Interviewer: How does a small protein grip a site that combines a largely hydrophobic helical surface with the exposed edge of a β-strand? The target is an HPr family phosphocarrier protein from a Clostridiaceae bacterium, and the binder is a 74-residue minibinder.

Target sequence: MQRCQILLSSIERVKNFVRLVNQYPGQISIVSGPYVVDAKSIMGIFSLNLNEPVTVEMRDDVPAELMERLAPFSICQNNPDQQA

Starting binder: MSKEELKKDFEELRTLFREIIDSDDEEEEERLYRRFLRTFDRIERLIKKYPNDEEIKEIARKEFEKISLRKREQ

Co-folded model of the target and the binder:
């Protein structure tokens, strides 16, 4: 299983994310706080707190290329090399 | 009645969802989405207020299933 953190801080970003994940087979979930939602369900995603990062979980049946295509939604973490 | 309020709140969520999807105006989308979140928060509070009410739990379970959302289990 692969995981990444994303930020979907606008309705447009949510719409684009859902369009992207619907191009791929397999089980893709979003985890936020106490909730798990199917990443292909835009209404379920709207119910999450989108002002904070959420975790995308991709099961083994999801093509690995999706992880690369999620890069535009991925949050930037502190880069230790830049601070060091 | 609490269960009727809960059903109405879920109906409002669905109405707001459709309006958000159909909107072309970013500011209108943001206003509608804030109402959506407030309605969802009201739903959460109703469910928490009646943790032992099996009818409320069943309504919530069915409605969350319709939008592919579930709570993580203990």
């Amino acid at each position: 299983m692969q995981r990444c953190q994303i930020l979907l801080s606008s309705i447009e970003r949510v719409k684009n994310f859902v369009r992207l994940v619907n191009q791929y087979p397999g089980q893709i979930s979003i985890v936020s706080g106490p909730y798990v939602v199917d990443a292909k369900s835009i209404m379920g995603i709207f119910s999450l707190n989108l002002n904070e990062p959420v975790t995308v979980e991709m099961r083994d049946d999801v093509p690995a290329e999706l992880m690369e295509r999620l890069a535009p939604f991925s949050i930037c973490q502190n880069n230790p090399d830049q601070q060091a | 009645m609490s269960k009727e309020e809960l059903k109405k709140d879920f109906e409002e969520l669905r109405t707001l969802f459709r309006e958000i999807i159909d909107s072309d105006d970013e500011e209108e989308e943001e206003r509608l989405y804030r109402r959506f979140l407030r309605t969802f928060d009201r739903i959460e509070r109703l469910i928490k207020k009646y943790p032992n009410d099996e009818e409320i739990k069943e309504i919530a379970r069915k409605e969350f299933e319709k939008i592919s959302l579930r709570k993580r289990e203990q």

Designer: It needs nonpolar side chains for one part and backbone hydrogen bonds for the other. The binder's three helices meet the target around Met43, Phe46 and Ser47, while its short strand pairs with the target's at Val36. All structures and binding outcomes here are predictions from modeled complexes, not measurements.

Interviewer: What does I21R, in the binder's first helix, do?

Designer: Predicted binding is far weaker. Ile21 rests against target Phe46, whereas the arginine mutant has no reliable bound arrangement. A charge is probably unwelcome beside that ring and the target's positive Lys15.

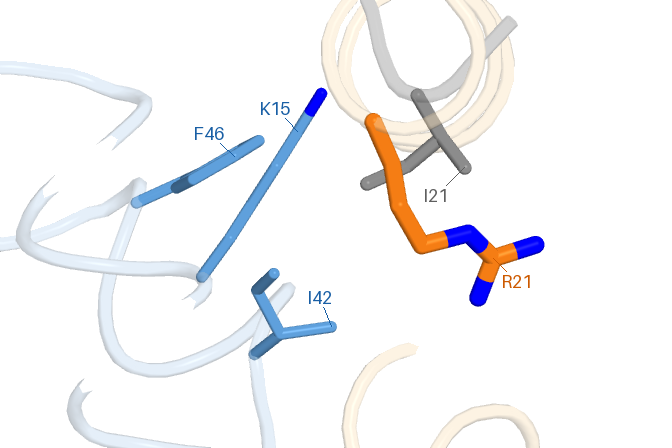
I21R overlaid on the earlier design's pose near target Lys15, Ile42 and Phe46, with old side chain gray, new orange and target residues blue. Here and below, any dashes link polar atoms that lie close in one sampled model; a bond that most other predictions lack is treated as absent in the text.

Interviewer: And F36L with K71E?

Designer: That mutant ranks far worse and cannot be placed with confidence. The binder's Phe36, in helix 2, covers target Met43, Phe46 and Ser47, and its strand residue Lys71 lies along target Tyr35. Either the smaller side chain or the reversed charge could be responsible.

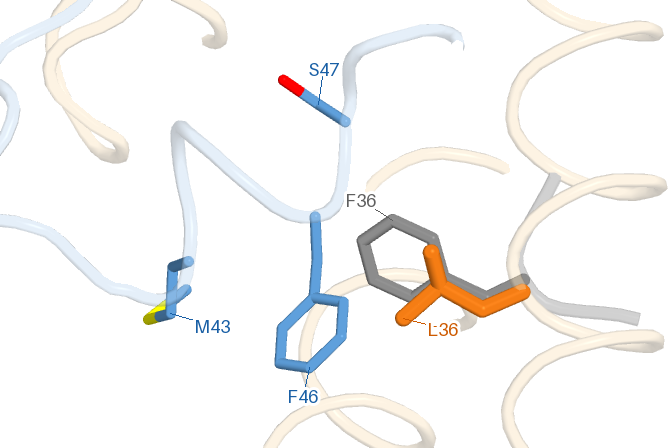
F36L with target Met43, Phe46 and Ser47.

Interviewer: How does F40M, in helix 2, fare?

Designer: It is a predicted loss. Phe40 touches target Tyr35 and Ser47, but methionine keeps only Ser47. Despite new contacts elsewhere, the binder's Glu44 stops nestling against Tyr35 and its Phe36 leaves Ser47. The rigid ring may organize this corner.

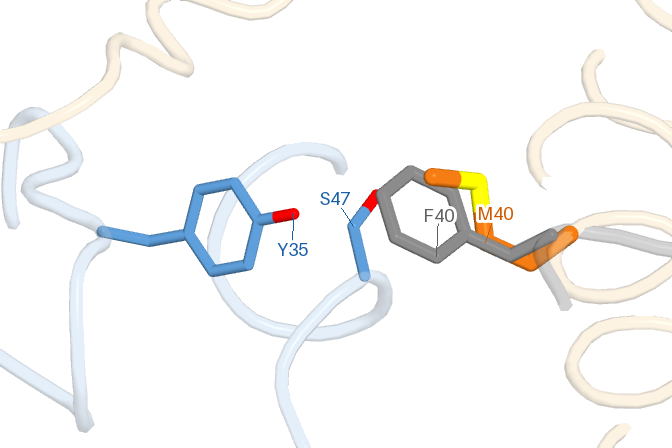
F40M with target Tyr35 and Ser47.

Interviewer: Suppose F36L comes with E44D.

Designer: It underperforms badly in silico, with no dependable docking. Glu44, in binder helix 2, hydrogen-bonds to target Tyr35, and aspartate may be too short to do so. Both mutants carrying Leu36 fare poorly, which casts suspicion on that swap without isolating it.

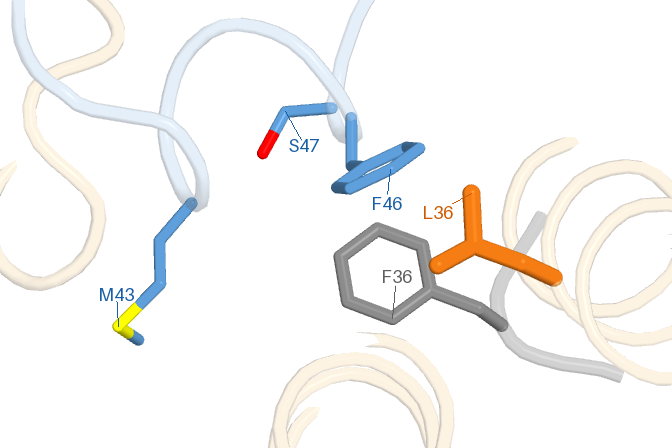
F36L beside target Met43, Phe46 and Ser47.

Interviewer: What about R72K, in the loop after the binder's strand?

Designer: Predicted binding is stronger, so this becomes the running best. Like arginine, lysine lies against target Val31, Pro34 and Val36, with hydrogen bonds to the backbone of Gly33 and Pro34 retained. The unchanged contacts don't explain the gain.

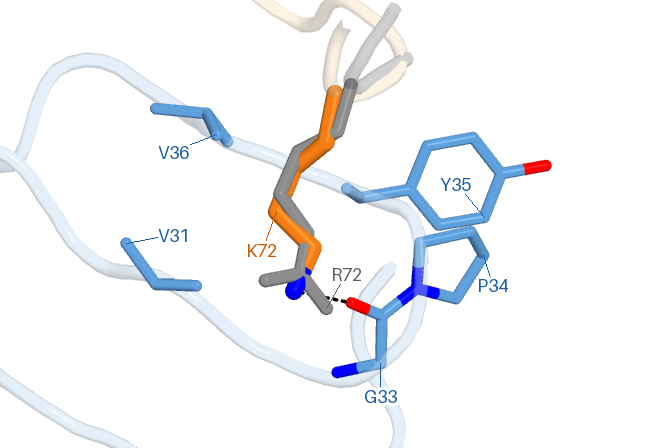
R72K with target Val31, Gly33, Pro34, Tyr35 and Val36.

Interviewer: Now E29M and L69I together?

Designer: They bring a large predicted loss and an uncertain binding mode. Glu29, in binder helix 2, touches target Ile11 and forms a salt bridge with Lys15, which methionine cannot make. The binder's strand residue Leu69 meets target Tyr35, where a β-branched isoleucine might fit differently. The effects can't be separated.

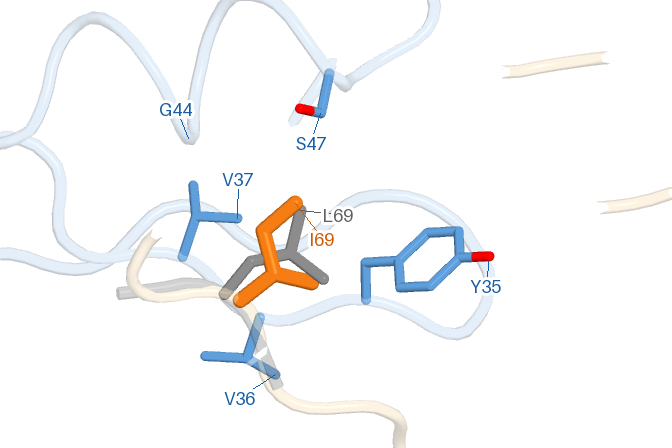
L69I with target Tyr35, Val36, Val37, Gly44 and Ser47.

Interviewer: Where does I67Q, in helix 3, land?

Designer: It is far inferior by the score, and no convincing complex emerges. Ile67 sits over target Met43 and Gly44 while its backbone hydrogen-bonds to Ser41. Burying a polar amide there probably costs hydration without enough in return.

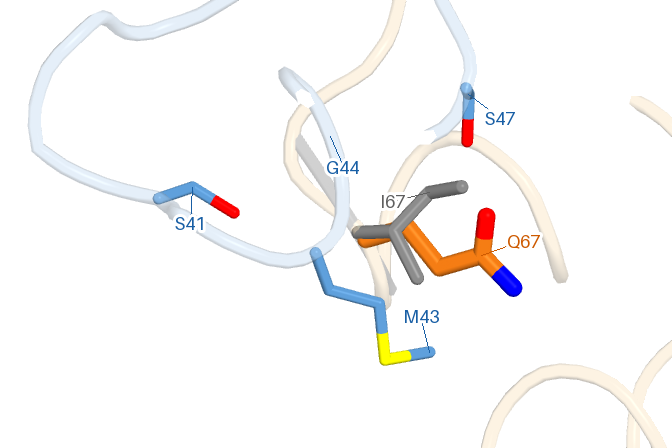
I67Q with target Ser41, Met43, Gly44 and Ser47.

Interviewer: Take F17L with R70Q.

Designer: The pair ranks far worse than the running best, leaving the binder's placement unresolved. Phe17, in helix 1, spans target Ile42, Met43 and Phe46, and leucine offers less surface. The strand's Arg70 meets target Val36 through both backbone and side chain. Either swap could matter.

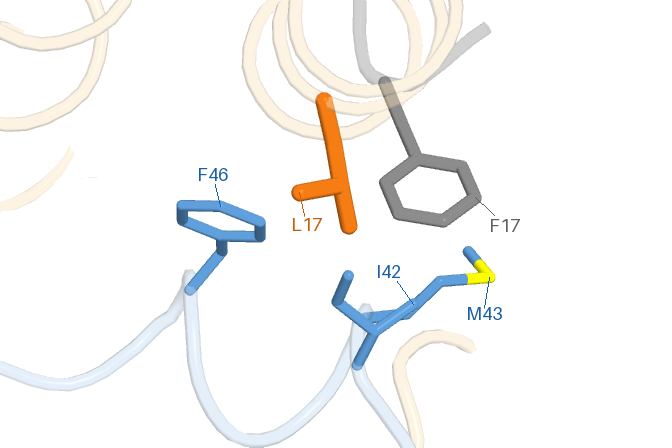
F17L with target Ile42, Met43 and Phe46.

Interviewer: And L37Y with F40L, both in helix 2?

Designer: Predicted binding is much weaker, with no trustworthy pose. Leu37 only grazes target Phe46 and Leu48, so tyrosine adds bulk at the rim. Meanwhile Leu40 removes the ring beside target Tyr35 and Ser47. Crowding, lost packing or both are plausible.

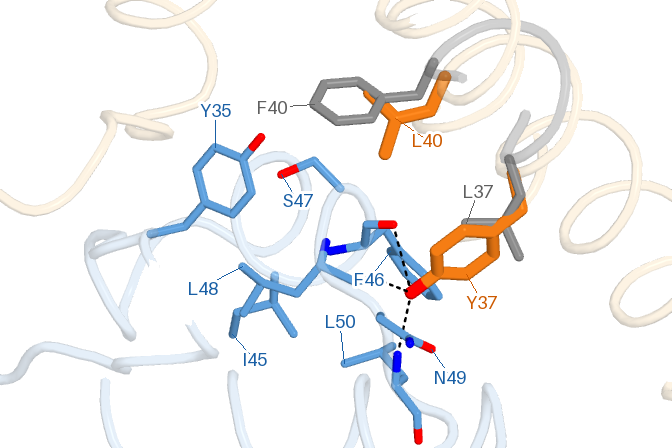
L37Y and F40L with target Tyr35, Ile45, Phe46, Ser47, Leu48, Asn49 and Leu50.

Interviewer: What happens with L37Q and L69M?

Designer: This mutant outperforms the running best in silico and replaces it. Gln37 makes no lasting target contact, and the binder's Tyr33 loses its hydrogen bond to the target's Phe46 backbone. But Met69 keeps target Tyr35 and also reaches Val37 and Ser47. Its flexible, unbranched chain may fill that space better, though the swaps share the credit.

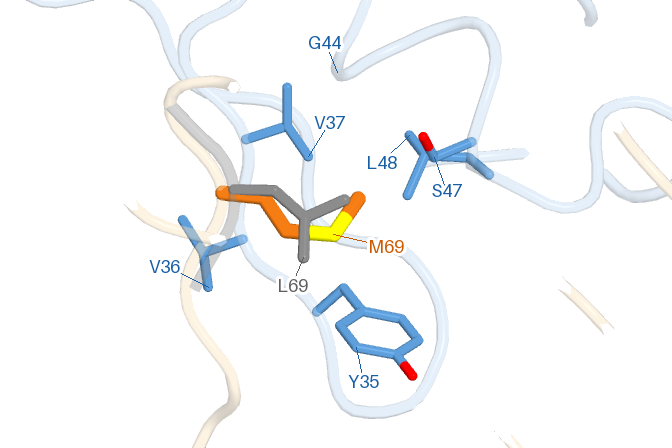
L69M with target Tyr35, Val36, Val37, Gly44, Ser47 and Leu48.

Interviewer: How about F17Y with E30Q?

Designer: It ranks about the same, and neither swap is kept. Tyr17 covers target Ile42, Met43 and Phe46 as phenylalanine does, suggesting room for a hydroxyl. Position 30, in helix 2, merely brushes target Ile11 either way. The binder's Ile67 slips off target Gly44.

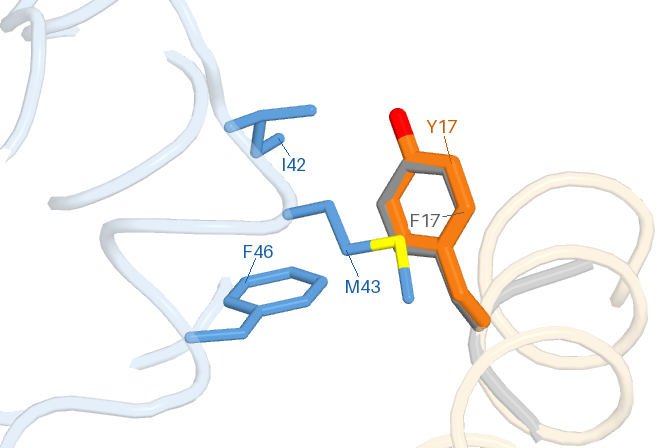
F17Y with target Ile42, Met43 and Phe46.

Interviewer: And F64W with R70K?

Designer: That is a large predicted loss. In helix 3, Trp64 touches target Tyr35 just as Phe64 does. Lys70 preserves the backbone pairing with target Val36 but gives up arginine's side-chain contact. That lost cover may hurt, as may tryptophan's bulk.

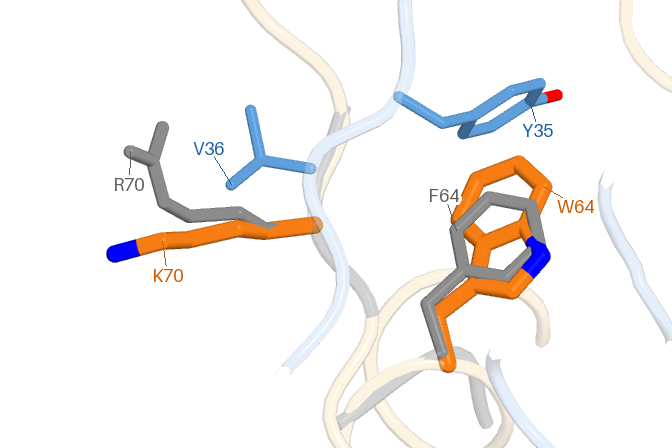
R70K and F64W with target Tyr35 and Val36.

Interviewer: What comes of F40A with I67M?

Designer: The mutant is inferior by the score. Met67 keeps isoleucine's contacts with target Ser41, Met43 and Gly44, but Ala40 no longer reaches the target. The binder also loses the Glu44 hydrogen bond to Tyr35 and the Met69 contact with Ser47. As with F40M, removing the ring seems to unsettle its neighbors, although Met67 may contribute.

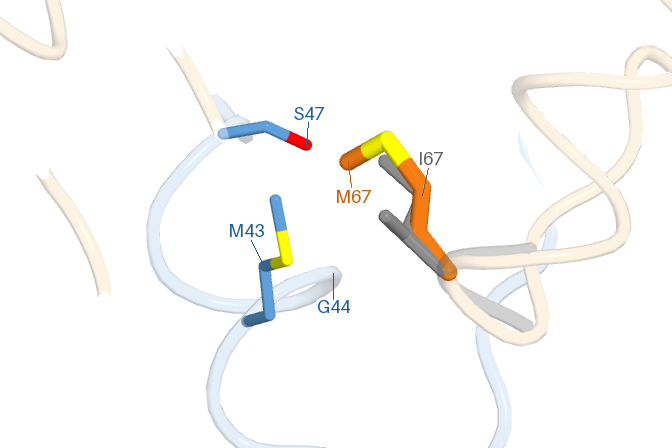
I67M with target Met43, Gly44 and Ser47.

Interviewer: Consider I21M with S68G.

Designer: It ranks better, and both swaps enter the running best. By now Ile21 only skims target Ile42, whereas Met21 reaches Lys15, Ile42 and Phe46. Methionine offers length without arginine's charge, which may suit this patch. In the loop, Gly68 retains serine's backbone hydrogen bond with target Asp38. Neither swap is tested alone.

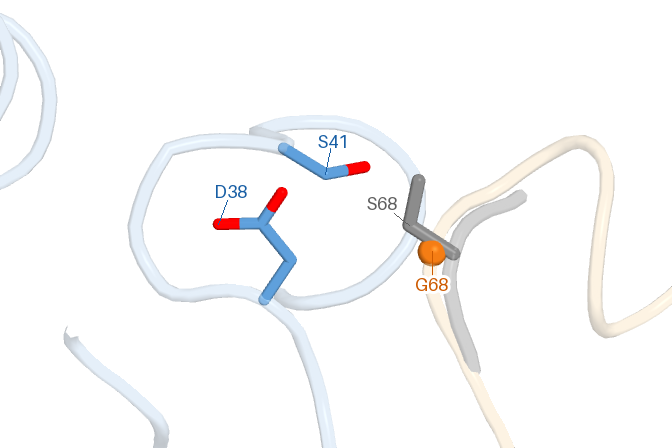
S68G with target Asp38 and Ser41.

Interviewer: What do Y33L and K71R give?

Designer: Predicted binding is essentially unchanged, so the running best stands. Leu33, in helix 2, touches target Ile11 and Phe46 as tyrosine does. Arg71 adds contact with target Pro34 and a hydrogen bond to its existing partner, Tyr35. Both swaps may be neutral, or they may cancel.

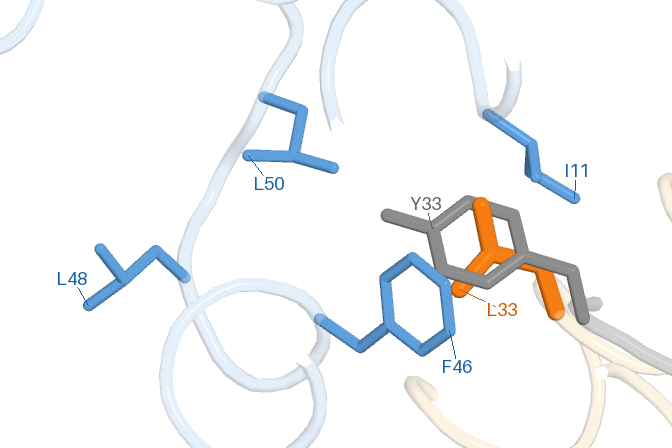
Y33L with target Ile11, Phe46, Leu48 and Leu50.

Interviewer: And F36H by itself?

Designer: It underperforms in silico. Histidine holds on to target Phe46 and Ser47 but loses Met43. New contacts from binder Tyr33 to target Leu50 and from binder Ile67 to the target's Gly44 backbone don't compensate. A smaller, more polar ring apparently covers this greasy surface less well.

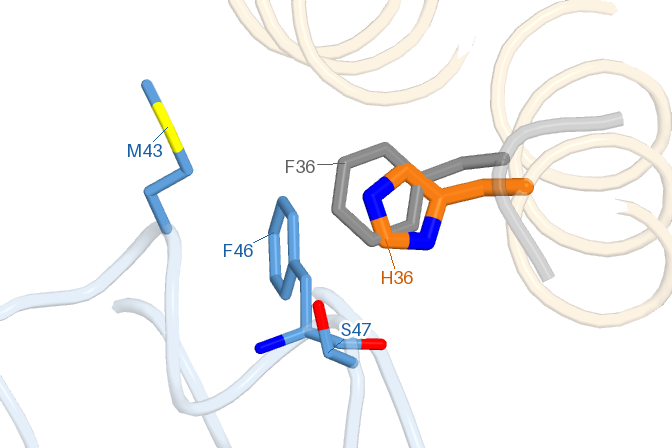
F36H with target Met43, Phe46 and Ser47.

Interviewer: How does F64I with K72F compare?

Designer: It ranks worse. Ile64 loses phenylalanine's contact with target Tyr35, and Phe72 stays on target Pro34 and Val36 but misses Val31. The binder gains contacts with target Leu50 and Gly44, yet thinner coverage of the target's strand may outweigh them.

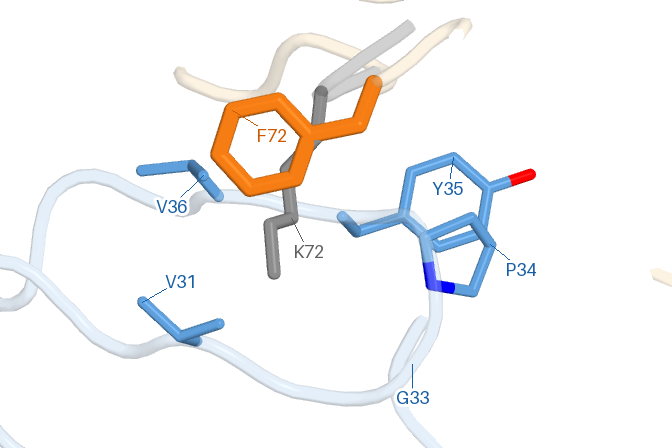
K72F with target Val31, Gly33, Pro34, Tyr35 and Val36.

Interviewer: Which design comes out on top?

Designer: The one carrying I21M, L37Q, S68G, L69M and R72K. It ranks far better than the start, and its interface is confidently predicted.

Final binder: MSKEELKKDFEELRTLFREIMDSDDEEEEERLYRRFQRTFDRIERLIKKYPNDEEIKEIARKEFEKIGMRKKEQ

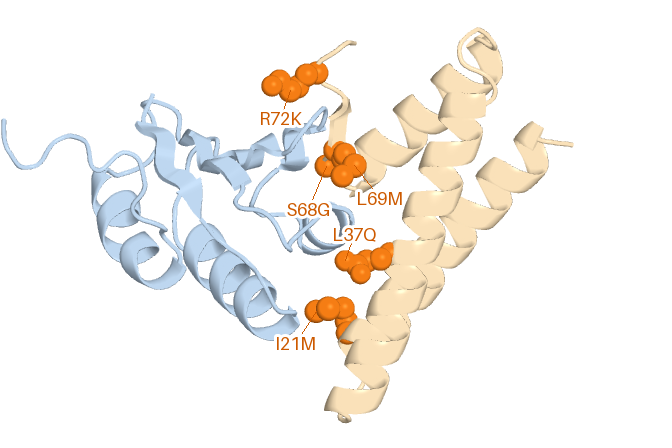
The final complex, with target pale blue, binder pale orange and side chains that differ from the start as orange spheres.

Interviewer: So what does this target want from a binder?

Designer: The predictions favor nonpolar cover over the target's Ile42, Met43, Gly44 and Phe46. On the binder, that means phenylalanine at 36, an aromatic ring at 17, and hydrophobic chains such as Met21 and Ile67. Around target Tyr35, they favor binder Phe40, along with Phe64, Met69 and a hydrogen-bonding Glu44.

They also favor backbone pairing from binder positions 68, 70 and 72 to target Asp38, Val36 and Pro34, with arginine at 70 and lysine at 72. The binder's Glu29 supplies a salt bridge to target Lys15. Only the preferences at 36, 40, 67 and 72, and the rejection of arginine at 21, rest on single swaps, so the others are less certain.

The changes to avoid are a positive charge at 21, a polar side chain at 67, and smaller or more flexible replacements for the rings at 36 and 40.